# Nanobody mutations against an Actinomadura carrier domain-containing protein

Target, a carrier domain-containing protein from Actinomadura: MTGDVVLETLRRIVADSHGEVPEITADSRFADLEIDSLVLLELSVVLERACGVKIFEDELVDAGTARAVAALLRERSAVG

Starting nanobody, numbered sequentially along the chain: QVQLVETGGGLVQAGGSLRLSCAASGNTFSINAMGWYRQAPGKQRELVAAIRDPRGIIYADSVQGRFTISRDNAKNAVYLQMNSLTPEDTAVYFCNAHVPLPGNKLRAIHYWGQGTQVTVSS

Co-folded model of the target and the binder:
Amino acid sequence: MTGDVVLETLRRIVADSHGEVPEITADSRFADLEIDSLVLLELSVVLERACGVKIFEDELVDAGTARAVAALLRERSAVG
Amino acid sequence: QVQLVETGGGLVQAGGSLRLSCAASGNTFSINAMGWYRQAPGKQRELVAAIRDPRGIIYADSVQGRFTISRDNAKNAVYLQMNSLTPEDTAVYFCNAHVPLPGNKLRAIHYWGQGTQVTVSS
């Protein structure tokens, strides 16, 4: 459950949805990407599967970047 | 405004099958995905399956391989074929429509049906 997992998962979902992925980095803001709430729903499901930590799509929106999502996941894993 | 009506729930023995149906009406062209969630007593509502188009399908791990979601765009309907049911599948199943929030594409409005009870006895 690292920033690499979050970023690579996001890239894969966007590529599957859009066919071609513009450059996405850990600091790319979700609001600046060509993505929507369905991409974030899928991201939440895949991340829960990969990391064993429940995370909701609204929390992904609030985090805003892959880096922030990774930090949130690390925080929740440490509590549990 | 979107209205959703579910049918197909009921009581079934473990190992059995059920098929849920849901029809959408109202402002259906704003829907970008439909799906099913479920809620067992004392638990949070959880995603079961969602479908955008035949290639855009998401399943929860707990139902992968047993449940199949499909969508009929002409009827604005979604279906959930549930096979190999176990008592752990007992829940109220809710049809869901996912509508992008105007002015913020990253958020969505979820529309819900009334729910249909599925009970799997051992």
């Amino acid at each position: 459950m690292t920033g690499d997992v979050v970023l690579e998962t996001l890239r894969r979902i966007v590529a599957d949805s859009h066919g071609e992925v513009p450059e996405i980095t850990a600091d790319s803001r979700f609001a600046d990407l060509e993505i929507d709430s369905l991409v974030l729903l899928e991201l939440s499901v895949v991340l829960e599967r990969a990391c064993g930590v429940k995370i909701f799509e609204d929390e992904l929106v609030d985090a805003g970047t892959a880096r922030a999502v990774a930090a949130l996941l690390r925080e929740r894993s440490a509590v549990g | 405004q979107v209205q959703l009506v579910e049918t197909g729930g009921g009581l079934v023995q473990a190992g059995g099958s059920l098929r849920l149906s849901c029809a959408a009406s109202g402002n259906t062209f704003s829907i970008n995905a439909m799906g099913w969630y479920r809620q067992a007593p004392g638990k949070q509502r959880e995603l079961v399956a969602a479908i955008r188009d035949p290639r855009g399908i998401i399943y929860a791990d707990s139902v992968q391989g047993r449940f199949t979601i499909s969508r009929d765009n002409a009827k604005n309907a979604v279906y959930l074929q549930m096979n190999s049911l176990t008592p752990e599948d007992t829940a109220v199943y809710f049809c869901n429509a996912h509508v992008p929030l105007p002015g913020n594409k990253l958020r969505a409005i979820h529309y819900w049906g009334q729910g249909t009870q599925v009970t799997v006895s051992s």

All structures and outcomes here were computed predictions, with no experimental check.

1. A33T changed a CDR1 alanine that rested against target L38. The model suggested that affinity stayed where it was, so the starting sequence remained the working design. The threonine only grazed L38, and binder K105 lost its backbone hydrogen bond with target S37.

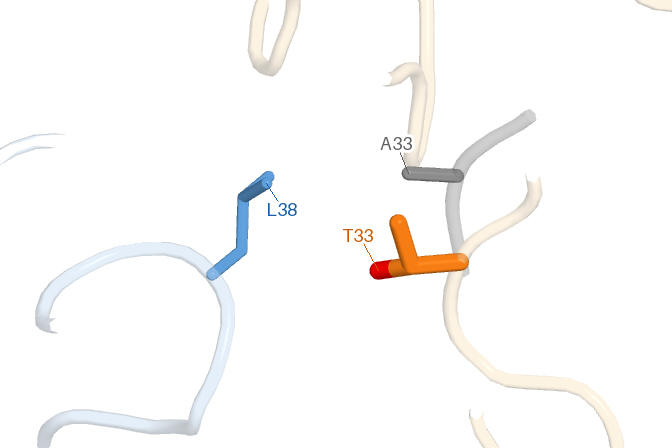
A33T beside target L38, with the old side chain in gray, the new one in orange and the target in blue. The close-ups each come from a single predicted structure, whose polar contacts are dashed; the description keeps to bonds found in a majority of the models.

2. I58T replaced a CDR2 isoleucine that lay against target E42. This candidate was predicted to bind equally well and was not kept. T58 and binder L47 met target V45, and binder R52 gained a salt bridge with E42. Lost packing between binder A33 and target L38, and between binder D61 and target R49, may have offset those gains.

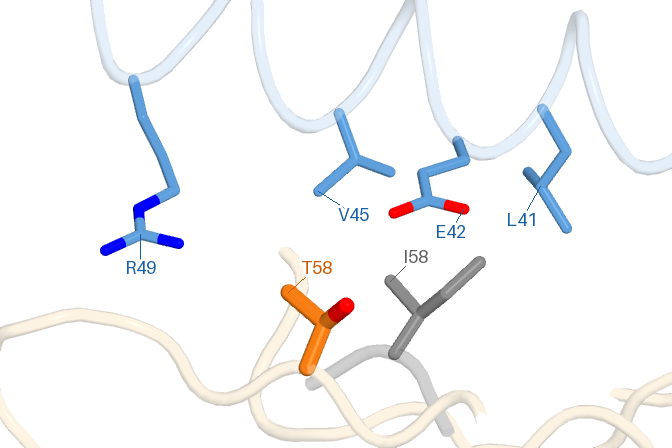
I58T with target L41, E42, V45 and R49.

3. Y59H altered a CDR2 tyrosine that skimmed target V45 and R49. The computed binding verdict was neutral, and the tyrosine stayed. H59 made a backbone hydrogen bond with R49, which apparently added little.

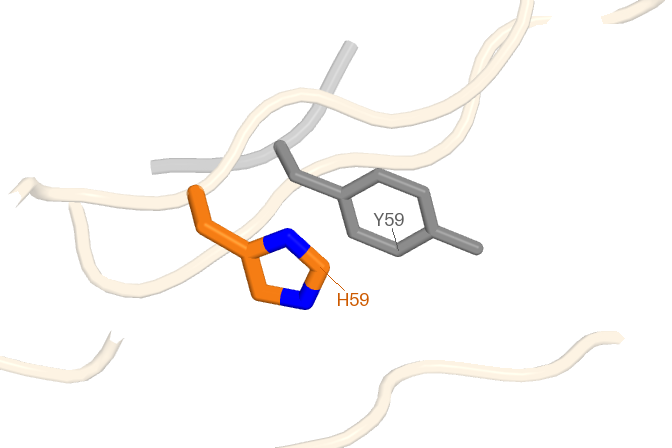
Y59H, with no target residue close enough to be drawn.

4. I58F/A108H enlarged both the isoleucine on target E42 and a CDR3 alanine that lightly touched target S37. The model suggested lower affinity, and the pair was dropped. The binder could not be placed reliably. Crowding by either ring was plausible, but the two effects could not be separated.

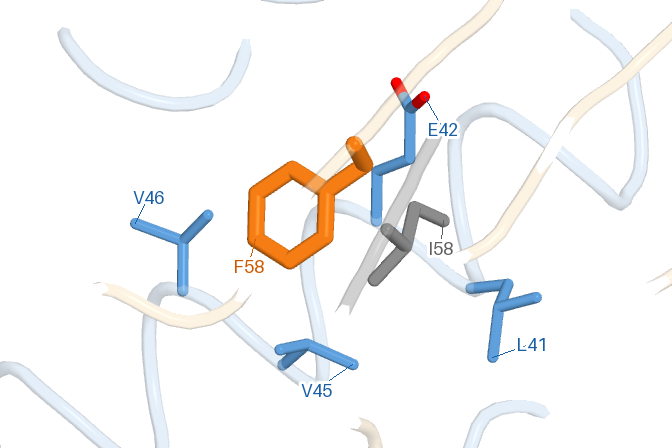
I58F with target L41, E42, V45 and V46.

5. L106G/R107F changed two CDR3 neighbors. L106 had nestled among target F30, A31, I35, D36, L40 and V61, while R107 touched V61 and formed salt bridges with target D58 and D62. The candidate was predicted to bind far worse and was discarded. No dependable complex emerged. Losing a well-enclosed hydrophobic side chain, a complementary positive charge or both probably explained the drop.

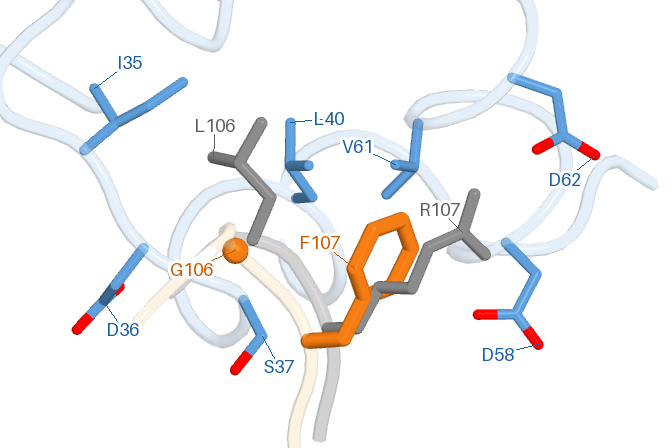
L106G/R107F laid onto the earlier design's pose, with target I35, D36, S37, L40, D58, V61 and D62.

6. A33M lengthened the CDR1 side chain that sat on target L38. The predicted effect on binding was neutral, so alanine remained. Methionine only brushed target L38 and L41. Elsewhere, binder Q44 met target K54, binder R52 formed a salt bridge with target E42, and binder R55 hydrogen-bonded to target S17, all without evident benefit.

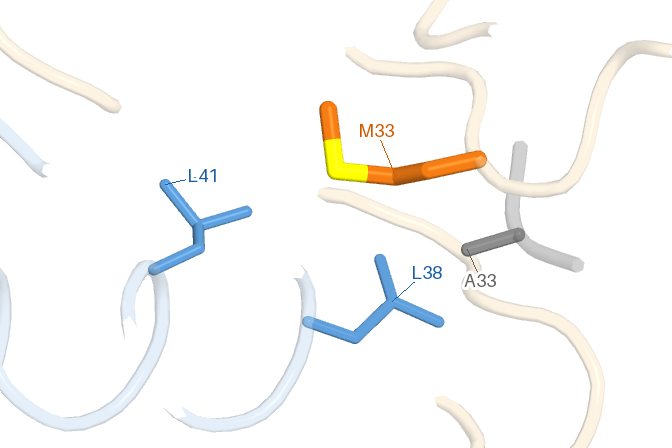
A33M with target L38 and L41.

7. K105P replaced a CDR3 lysine that hydrogen-bonded to the backbones of target L33 and S37. Modelled affinity stayed where it was, and the mutation was set aside. Proline lost the bond to L33 but preserved the main-chain bond with S37, suggesting that the lysine side chain was dispensable.

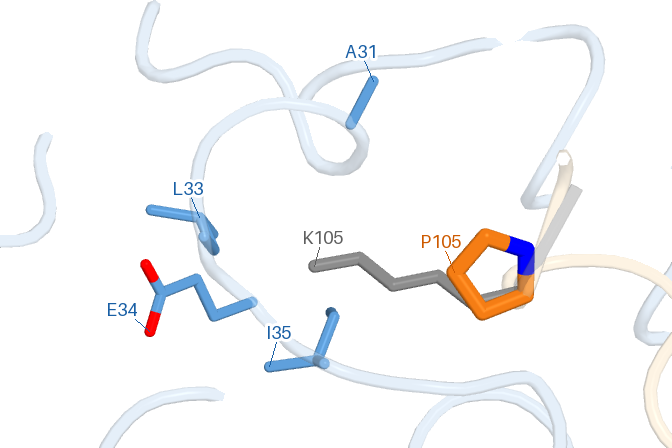
K105P with target A31, L33, E34 and I35.

8. A108G removed the methyl group from the CDR3 residue that grazed target S37. The binder was expected to bind worse with this change, so alanine was retained. The binding arrangement was uncertain, and so light a contact hardly explained the loss. Glycine may have loosened the loop carrying binder L106 and R107.

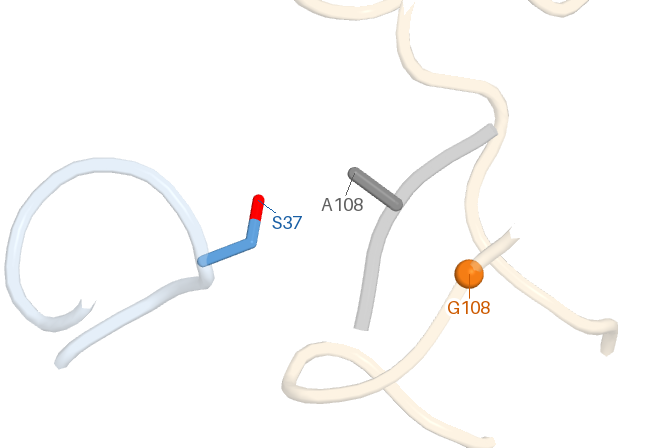
A108G with target S37.

9. A33Y/I58V enlarged the alanine on target L38 and shortened the isoleucine on target E42. The computed binding verdict was favorable, and this candidate became the working design. Y33 lay against target S37, L38 and L41 and hydrogen-bonded to target E57, while V58 contacted target L38, E42 and V45. Binder N32 gained a hydrogen bond to target D36 and binder K105 a salt bridge with target E34, although binder R107 lost its bridge to target D58. Fuller coverage of the helix bearing L38 probably helped, but neither mutation could be credited alone.

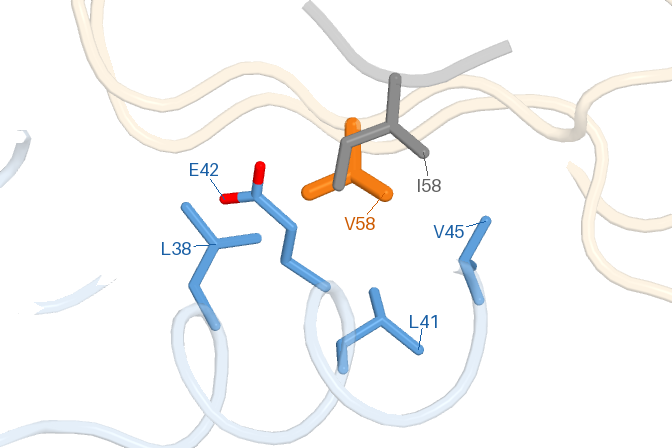
I58V with target L38, L41, E42 and V45.

10. H98A trimmed a CDR3 histidine that, in the working design, hydrogen-bonded to target S37 and E57. The model suggested higher affinity than before, and the mutation was carried forward. A98 made no consistent target contact, and binder K105 lost its salt bridge with target E34, so the contacts did not explain the gain. One possibility was relief of crowding near binder Y33, which had shared both of the histidine's partners.

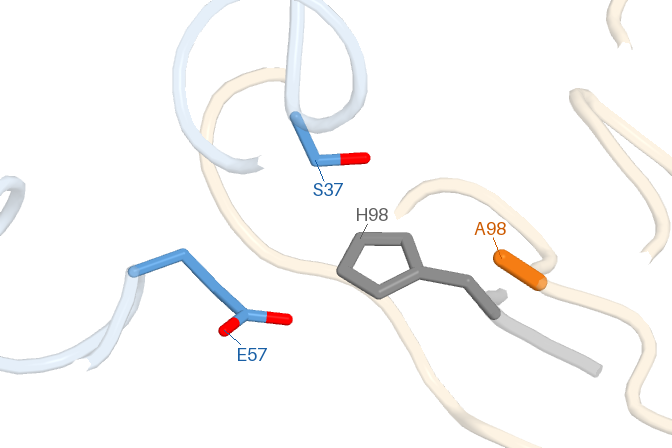
H98A with target S37 and E57.

11. R52S/Y59H changed two CDR2 residues. R52 had formed a salt bridge with target D36 and leaned on target L38, whereas Y59 scarcely reached target V45. The candidate was predicted to bind far worse and was dropped. S52 kept only a faint contact with L38, and H59 remained marginal. Because Y59H alone had been neutral in the starting design, losing the arginine's charge and reach was the likelier cause.

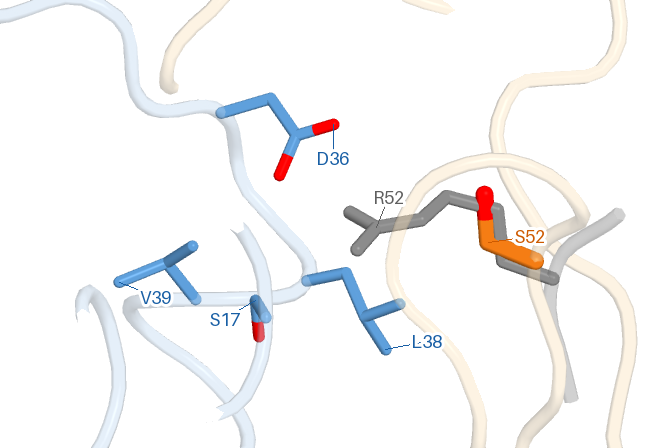
R52S with target S17, D36, L38 and V39.

12. N32K/A50Y replaced the CDR1 asparagine that hydrogen-bonded to target D36 and a CDR2 alanine just within reach of target L38 and L41. The modelled binding verdict was strongly unfavorable, and neither mutation was kept. K32 found no stable partner despite its positive charge, while Y50 pressed against both leucines. The lost hydrogen bond, excess bulk at binder position 50 or both could have been responsible.

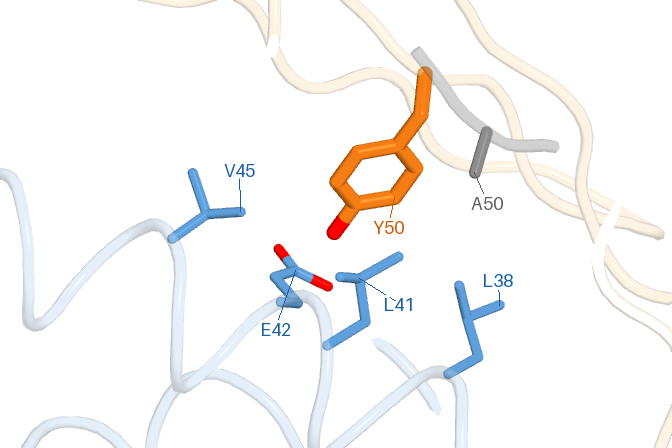
A50Y with target L38, L41, E42 and V45.

13. Y59V/K105M altered the tyrosine that skimmed target V45 and the lysine whose backbone paired with that of target S37. The model suggested unchanged affinity, and the working design stood. V59 was as peripheral as the tyrosine, and M105 kept the backbone bond while adding contact with target D36. Both positions again appeared tolerant of different side chains.

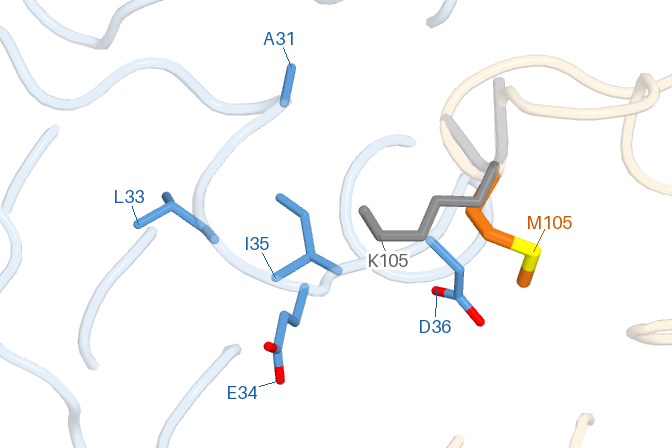
K105M with target A31, L33, E34, I35 and D36.

14. Y33R put a positive charge in place of the ring covering target S37, L38 and L41. This candidate was expected to bind equally well, so tyrosine stayed. R33 hydrogen-bonded to S37 and formed a salt bridge with target E57. Binder R52 added packing against target D36, while binder K105 lost its backbone bond with S37. Polar contacts seemed to compensate for the ring's hydrophobic ones.

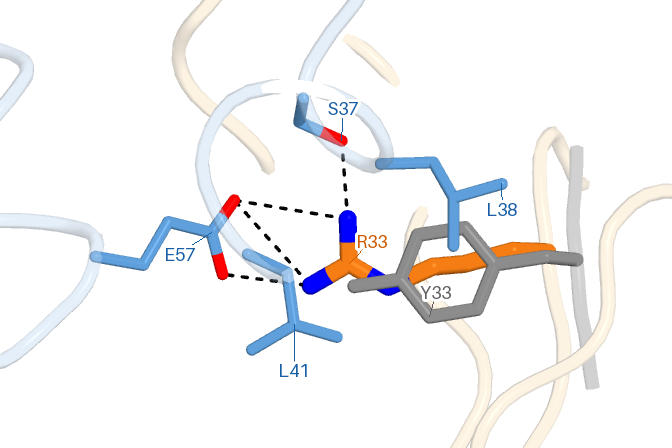
Y33R with target S37, L38, L41 and E57.

15. Y33E/V58Y replaced the same tyrosine with an acid and enlarged the valine seated on target L38, E42 and V45. The predicted effect on binding was strongly unfavorable, and the pair was discarded. No reliable bound structure was obtained. Glutamate may have been repelled by target E57, and a ring at binder position 58 may have been too large, as suspected for I58F, but neither cause was isolated.

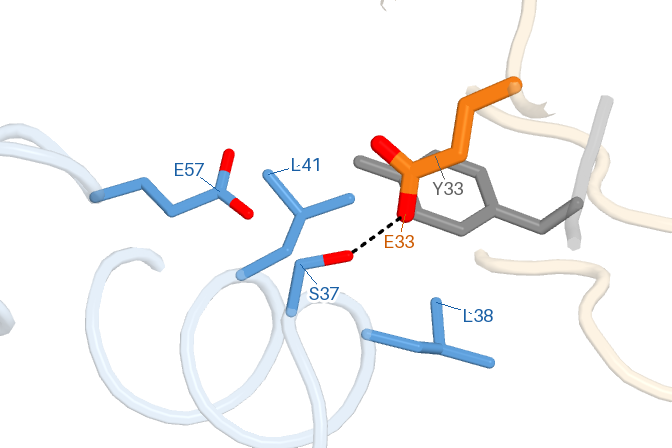
Y33E with target S37, L38, L41 and E57.

16. N32F exchanged the asparagine hydrogen-bonded to target D36 for an aromatic residue. The candidate was predicted to bind worse and was not adopted. F32 still touched D36 but offered no side-chain hydrogen bond, suggesting that this acidic site preferred a polar partner.

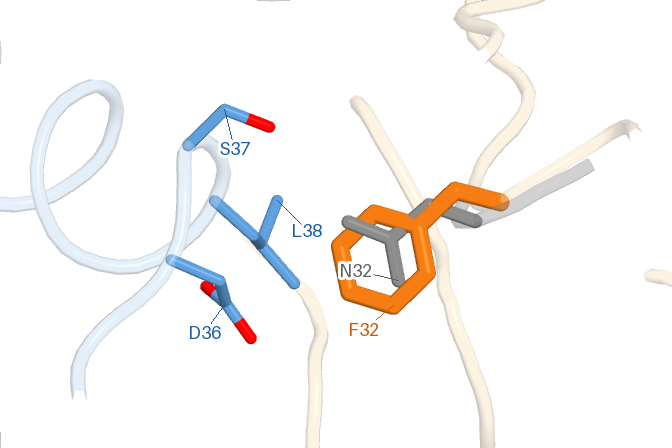
N32F with target D36, S37 and L38.

The best design overall was candidate 10, carrying A33Y/I58V/H98A. It was predicted to bind far better than the starting nanobody, with moderate confidence in the modelled interface.

Final sequence: QVQLVETGGGLVQAGGSLRLSCAASGNTFSINYMGWYRQAPGKQRELVAAIRDPRGIVYADSVQGRFTISRDNAKNAVYLQMNSLTPEDTAVYFCNAAVPLPGNKLRAIHYWGQGTQVTVSS

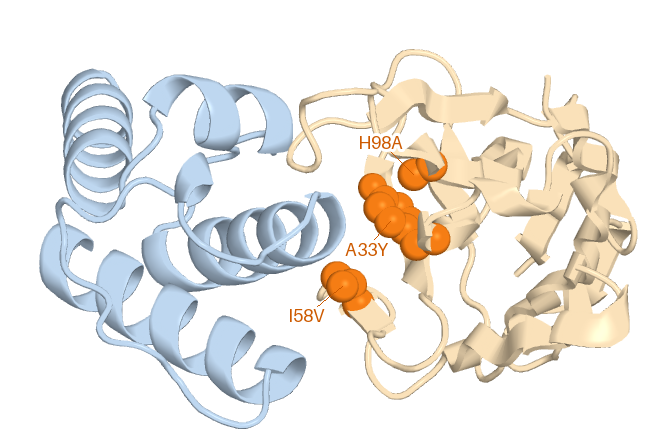
The whole final complex, with the target in pale blue, the binder in pale orange and the side chains of A33Y/I58V/H98A as orange spheres.

Taken together, the predictions favored a binder that covered target L38, L41 and V45 and offered polar or positive partners to the nearby acids. In CDR1, that meant a hydrogen-bonding asparagine at position 32 for target D36 and, at 33, either tyrosine over the leucines or arginine reaching target E57. In CDR2, they favored arginine at 52 beside target D36 and L38, and a compact residue such as valine at 58. In CDR3, they favored alanine over histidine at 98, at least alongside Y33. They also favored keeping hydrophobic L106 against target F30, I35, L40 and V61 together with positive R107 beside target D62, although those two were only changed as a pair. Binder positions 59 and 105 appeared permissive.

The predictions argued against phenylalanine at binder position 32 and glycine at 108. Less certainly, because the evidence came from paired mutations, they also argued against lysine at 32, an acid at 33, a short side chain at 52, and bulky rings at 50, 58 or 108.